Q: How does a small helical protein grip a surface where greasy side chains lie among polar and charged ones, many of them on loops? It has to cover the hydrophobic parts without stranding the polar groups away from water. The target here is a Rieske domain-containing protein from Bacteroidota, and the design is a 67-residue minibinder.

Target: MGGIDTKNTSYLFIVFNVFNYPFMKFNHISIWTLLFLGVACGCKKNKTIYFPNVGFEQYVYLNNPSSFPLTSPGGHLLMEGGYRGLIIYRRTLNGNSADFGVYDRACPEHFDEDCSVLEISDDGLFAECPCHGEQYLLLDGSPSGNAELPLHPYPAILNGDVLYISN

Starting binder: VPKINLSSKERRIVRRLRQEAIKGLATMLKLYRAVQNKKGKDAEALREAIQITIDTLQALIRILRDL

A: Every structure here is a computed model of the two proteins together, and every binding outcome is a prediction drawn from those models, not a measurement. The binder faces the site with two helices. Each step is compared with the baseline, the best design so far.

Q: What does E20D, in the first helix, do?

A: It is predicted to be neutral, so Glu20 stays. Neither glutamate nor the shorter aspartate keeps up any contact with the target, and the charge is the same.

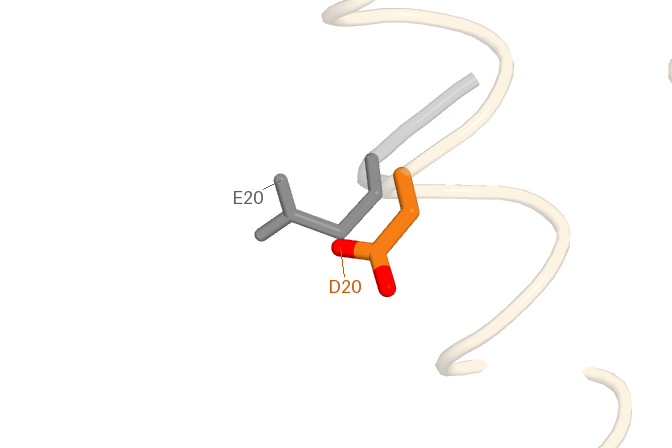
E20D, with no target residue near enough to draw; close-ups show the old side chain in gray, the new one in orange and target residues in blue. The close-ups each come from a single predicted structure, whose polar contacts are dashed; the description keeps to bonds found in a majority of the models.

Q: And I22T, on the same helix?

A: That is a predicted loss. Ile22 rests against the target's Phe126 and Leu137, whereas threonine only grazes them and nearby Leu125. A smaller, more polar side chain probably covers this hydrophobic patch less well.

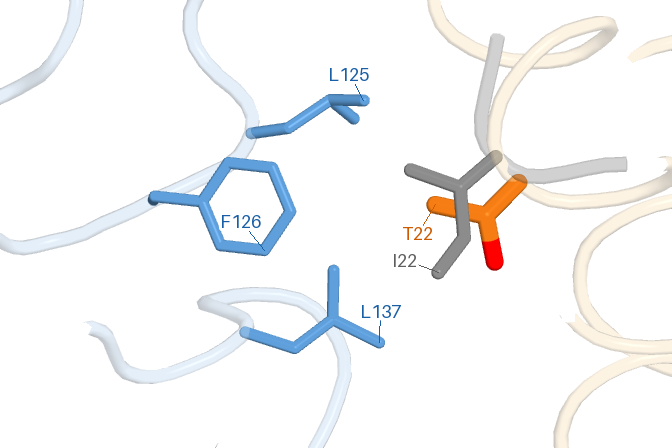
I22T beside the target's Leu125, Phe126 and Leu137.

Q: What about Q51E, in the second helix?

A: Affinity is expected to stay about the same, and the mutation is not kept. Gln51 lies against the target's Leu93. Glutamate hardly reaches it and the binder shifts, so that particular contact seems to matter little.

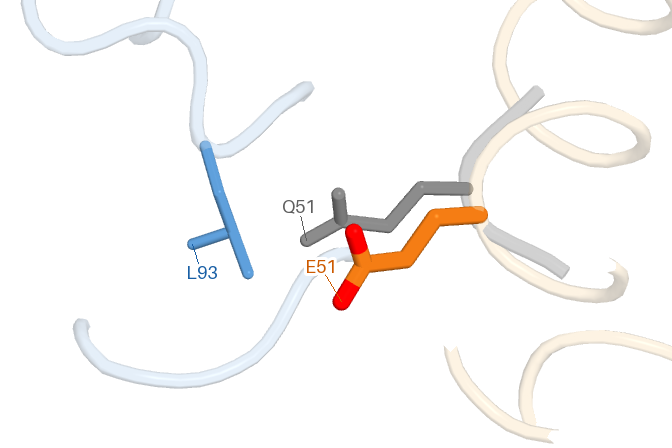
Q51E with the target's Leu93.

Q: How does I61F fare, farther along that helix?

A: It is predicted to be strongly deleterious. Ile61 sits against the target's Leu139, while phenylalanine meets Leu137 instead and the binder moves. Both side chains are hydrophobic, so the likely trouble is a ring too bulky for the original fit.

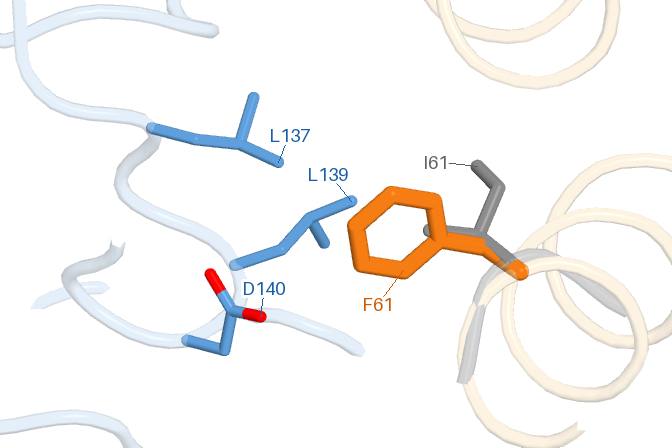
I61F near the target's Leu137, Leu139 and Asp140, with the old binder laid onto the new pose.

Q: Back on the first helix, what comes of R18T?

A: It is expected to reduce affinity. Arg18 lightly brushes the target's Leu137, Asp140 and Ser142, and threonine makes no lasting contact. Elsewhere, the binder's Ile22 leaves target Leu137, and its Arg65 loses a salt bridge to target Asp140. New contacts, including a hydrogen bond from binder Arg33 to the backbone of target Gly74, apparently do not compensate.

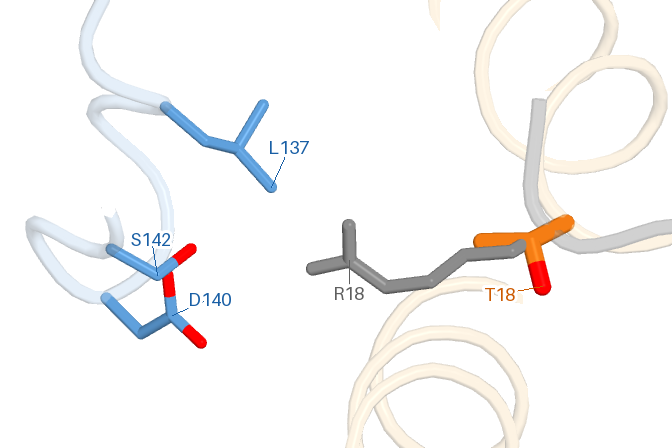
R18T with the target's Leu137, Asp140 and Ser142.

Q: And leucine there, R18L?

A: The predicted loss is large. The binder no longer settles into a reliable position, so there are no new contacts to interpret. One possibility is that leucine is a poor neighbor for the target's polar Asp140 and Ser142, which arginine can complement.

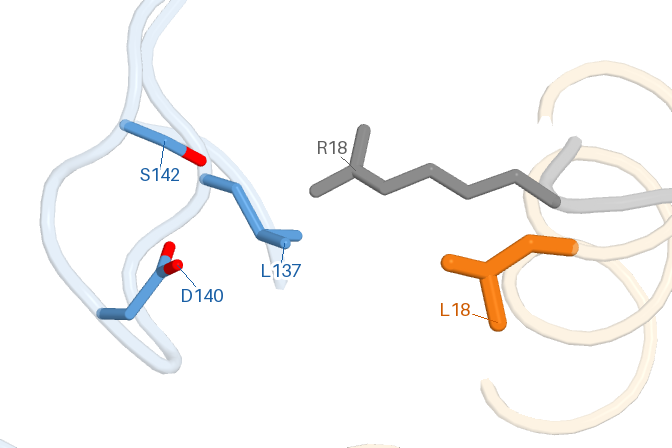
R18L alongside the target's Leu137, Asp140 and Ser142.

Q: What happens with Q58L, in the second helix?

A: It is expected to reduce affinity sharply. Leucine leans on the target's Leu139 just as Gln58 does. The binder's Ile61 loses that same partner, but its Leu25 gains it, and its Tyr32 and Gln51 add contacts with target Leu93. These exchanges do not readily explain so large a loss.

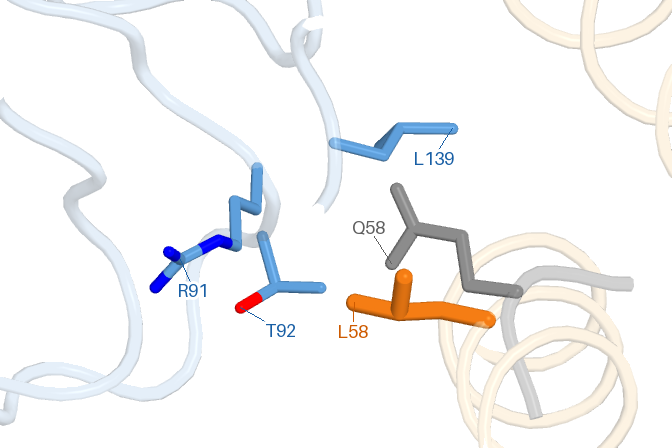
Q58L among the target's Arg91, Thr92 and Leu139.

Q: What about Y32I, late in the first helix?

A: This mutation is predicted to be highly deleterious. Tyr32 lies against the target's Ser72 and Pro73, and with isoleucine the binder's placement becomes uncertain. Aromatic rings pair well with proline, and a short branched side chain probably cannot replace that flat face.

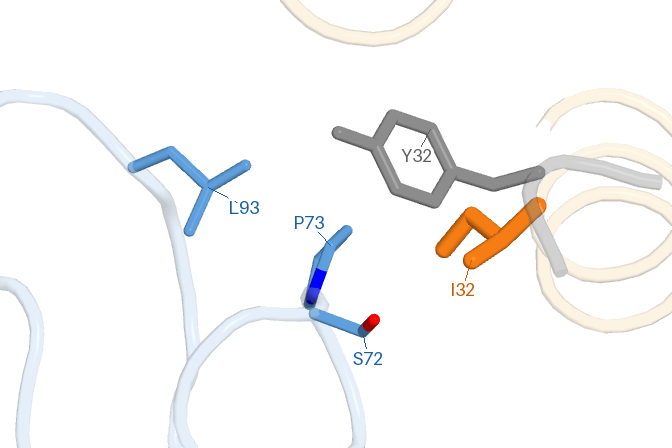
Y32I near the target's Ser72, Pro73 and Leu93, with the variant laid onto the earlier design's pose.

Q: How about D55N, in the second helix?

A: No real change is predicted, and Asp55 stays. Aspartate skims the target's Thr92 and Asn94, while asparagine forms a hydrogen bond to Asn94. Such a bond may bring little when it merely replaces bonds to water. The binder's Tyr32 also picks up target Leu93.

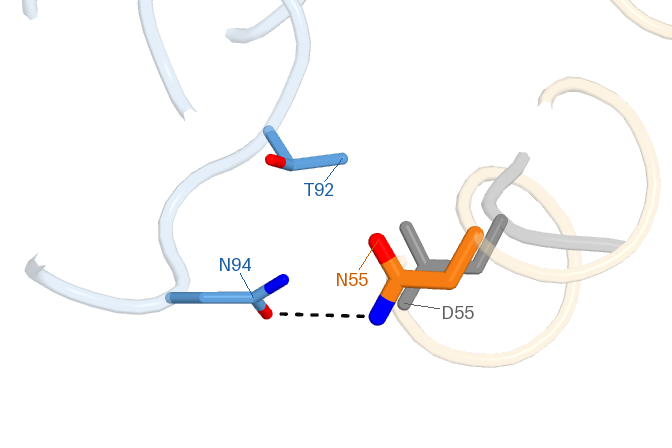
D55N with the target's Thr92 and Asn94.

Q: What does R18I give?

A: A large predicted loss. Arginine's light contacts give way to a complex with no dependable arrangement. Threonine, leucine and isoleucine all fall short, which suggests that Arg18's reach and positive charge near target Asp140 matter more than its faint contacts imply.

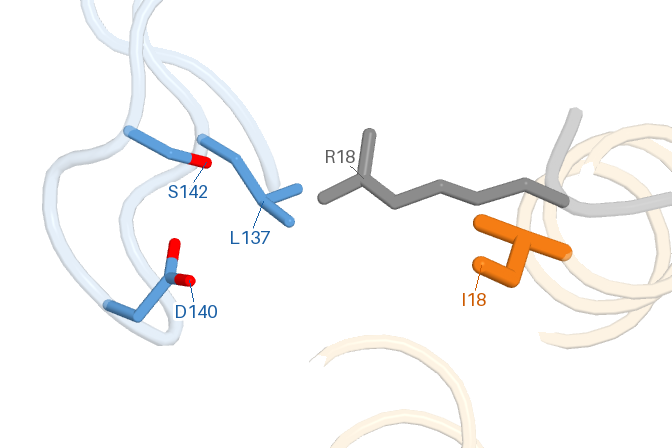
R18I beside the target's Leu137, Asp140 and Ser142.

Q: And Y32T?

A: Affinity is expected to fall steeply. Without the ring against the target's Ser72 and Pro73, the binder again has no trustworthy placement. Threonine has a hydroxyl, as tyrosine does, but on so short a side chain it appears to be no substitute.

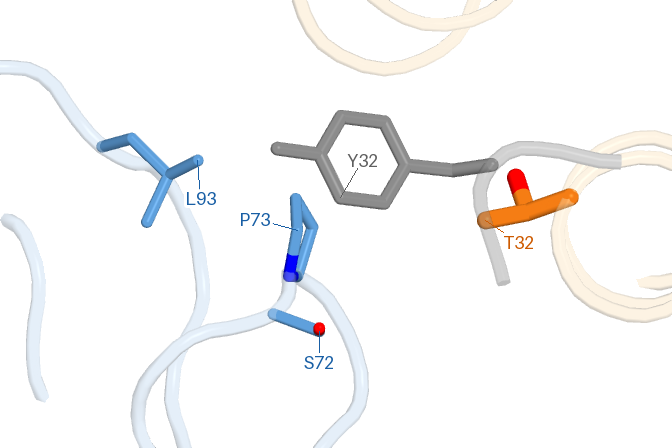
Y32T with the target's Ser72, Pro73 and Leu93.

Q: What is the effect of R62S, in the second helix?

A: It is predicted to be neutral, leaving the baseline unchanged. Arg62 contacts the target's Leu139 but also brings its positive charge close to the target's Arg91. Serine has no stable contact, and the binder shifts. Relief of repulsion and loss of packing may roughly cancel.

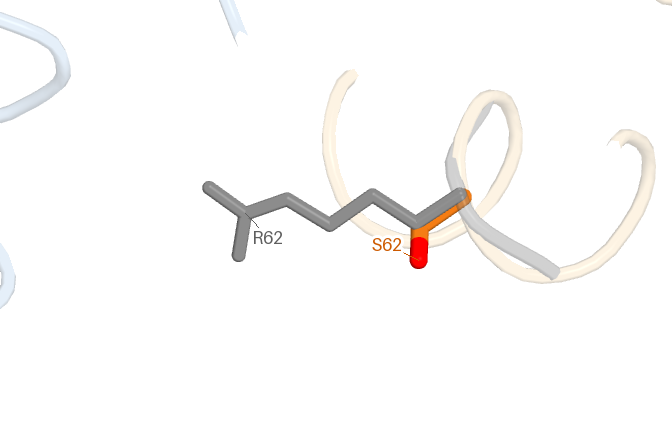
R62S, with the old binder laid onto the new pose and no target residue near enough to draw.

Q: And valine there, R62V?

A: That is a predicted gain, and it becomes the baseline. Valine also removes the charge near the target's Arg91, while staying in light touch with its Leu139 and Asp140. Since serine brings no benefit, removing the charge seems insufficient alone, and keeping some hydrophobic bulk may make the difference.

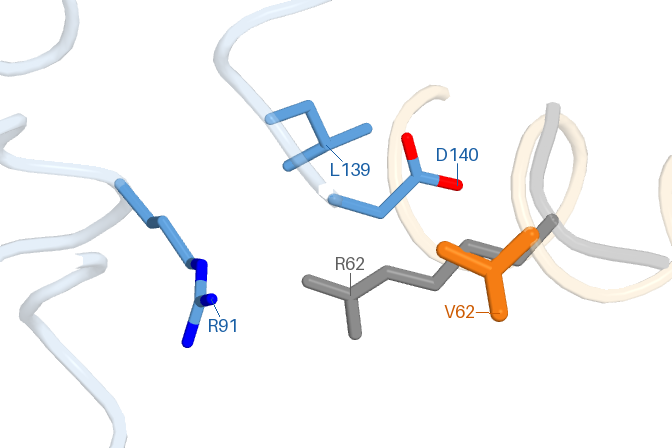
R62V among the target's Arg91, Leu139 and Asp140.

Q: With Val62 in place, what does D55N do?

A: Again it is predicted to be neutral, and it is left out. Where aspartate makes only glancing contact, asparagine rests on the target's Thr92 and hydrogen-bonds to its Asn94. The binder's Gln58 also meets target Arg91. Extra contacts do not necessarily raise predicted affinity.

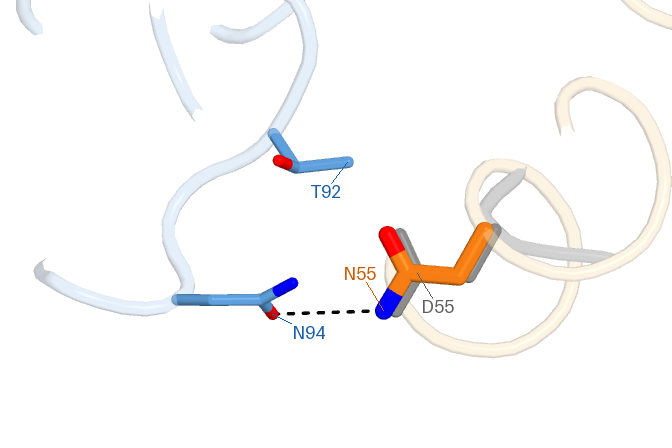
D55N beside the target's Thr92 and Asn94.

Q: What about L29Q, in the first helix?

A: It is expected to enhance affinity, and it joins Val62 in the baseline. Leu29 touches the target's Pro73, Gly74 and Leu125. Glutamine keeps the first two and adds a hydrogen bond to target Tyr89, so it plausibly suits a spot that offers both packing and a polar partner.

Its neighbors adjust too. The binder's Ala26 takes over from Leu25 against target Leu125, Tyr32 reaches target Leu93, and Gln36, in the binder's loop, moves its hydrogen bond from target Ser72 to the backbone of Thr71.

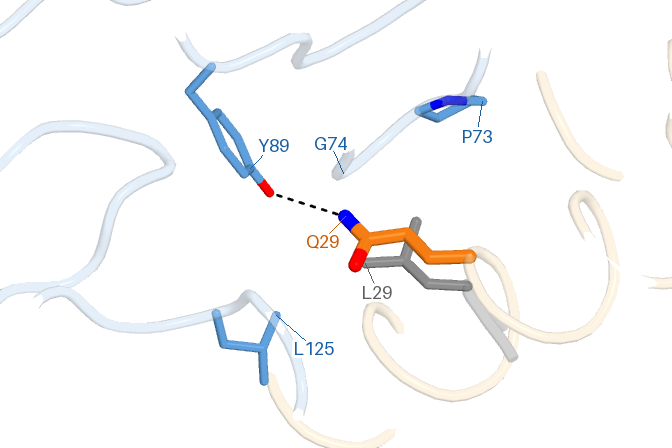
L29Q with the target's Pro73, Gly74, Tyr89 and Leu125.

Q: How does Y32R fare on this baseline?

A: The step brings a large predicted loss. Tyr32 now spans the target's Ser72, Pro73 and Leu93, and with arginine no convincing bound arrangement emerges. A long side chain does not rescue the position, which points again to the aromatic ring.

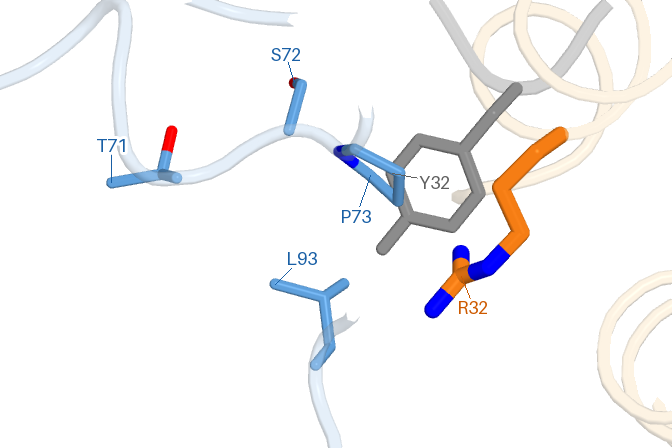
Y32R near the target's Thr71, Ser72, Pro73 and Leu93.

Q: What comes of Q58Y?

A: It is predicted to be beneficial and is carried forward. By this step, Gln58 lies against the target's Arg91 and Leu139 and hydrogen-bonds to the Arg91 backbone. Tyrosine gives up that bond but keeps both packing partners, and the binder's Leu25 gains contact with target Leu139.

A broad ring with a polar tip may fit well between arginine and leucine. Hydrophobicity alone is an unlikely explanation given the large predicted loss with Q58L, although that mutation belongs to an earlier baseline.

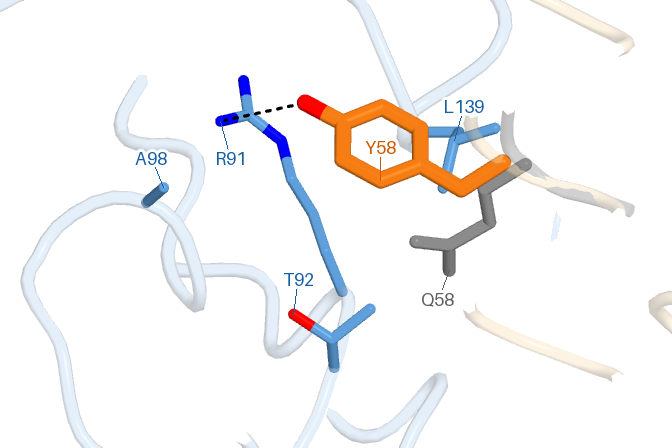
Q58Y among the target's Arg91, Thr92, Ala98 and Leu139.

Q: And I54V, in the second helix?

A: Predicted affinity is essentially unchanged, so Ile54 stays. Both side chains sit against the target's Pro73, and isoleucine's extra carbon seems to add little.

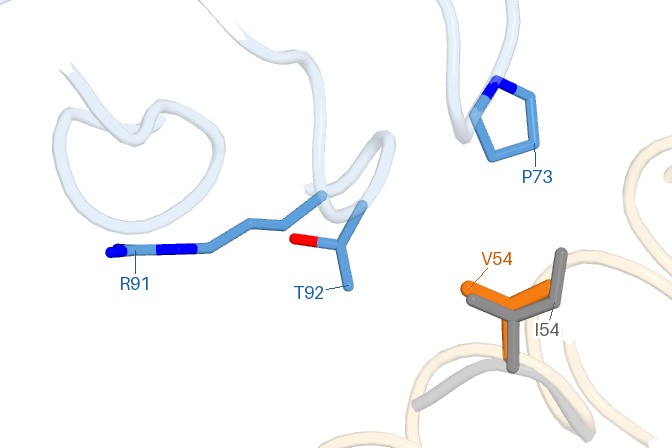
I54V with the target's Pro73, Arg91 and Thr92.

Q: Which design comes out best overall?

A: The one combining R62V, L29Q and Q58Y. It shows a large predicted gain over the start, and its interface is modeled with confidence.

Final binder: VPKINLSSKERRIVRRLRQEAIKGLATMQKLYRAVQNKKGKDAEALREAIQITIDTLYALIVILRDL

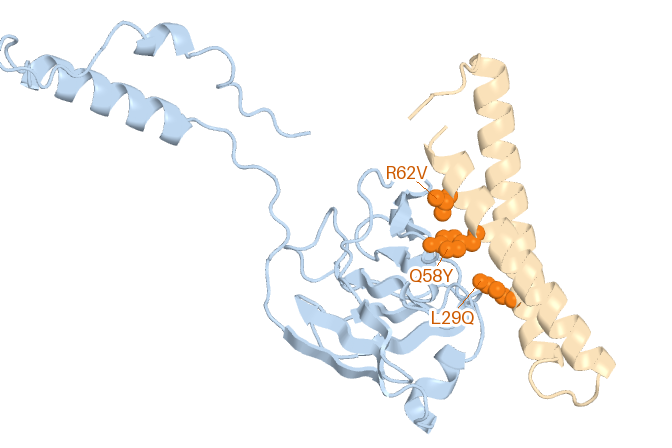
The whole final complex, with the target in pale blue, the binder in pale orange and the side chains that differ from the start as orange spheres.

Q: So what does this target want from a binder?

A: The predictions favor well-fitted packing in two areas, with polar groups where the target offers partners. Around the target's Pro73, they favor the binder's aromatic Tyr32, along with a Gln29 that both packs and hydrogen-bonds to target Tyr89. Isoleucine or valine serves at binder position 54.

Around the target's Leu137 and Leu139, they favor isoleucine at binder positions 22 and 61, tyrosine at 58 and a small hydrophobic residue such as valine at 62. The binder's Arg18 and Arg65 both form salt bridges to target Asp140 in the final model, and Arg18 also hydrogen-bonds to target Ser142. Binder positions 20, 51 and 55 tolerate the conservative mutations tried, with no predicted benefit.

The predictions argue against removing the binder's ring at 32, trading Arg18 for a shorter uncharged residue, putting a small polar residue at 22, or using leucine at 58 or a bulky ring at 61.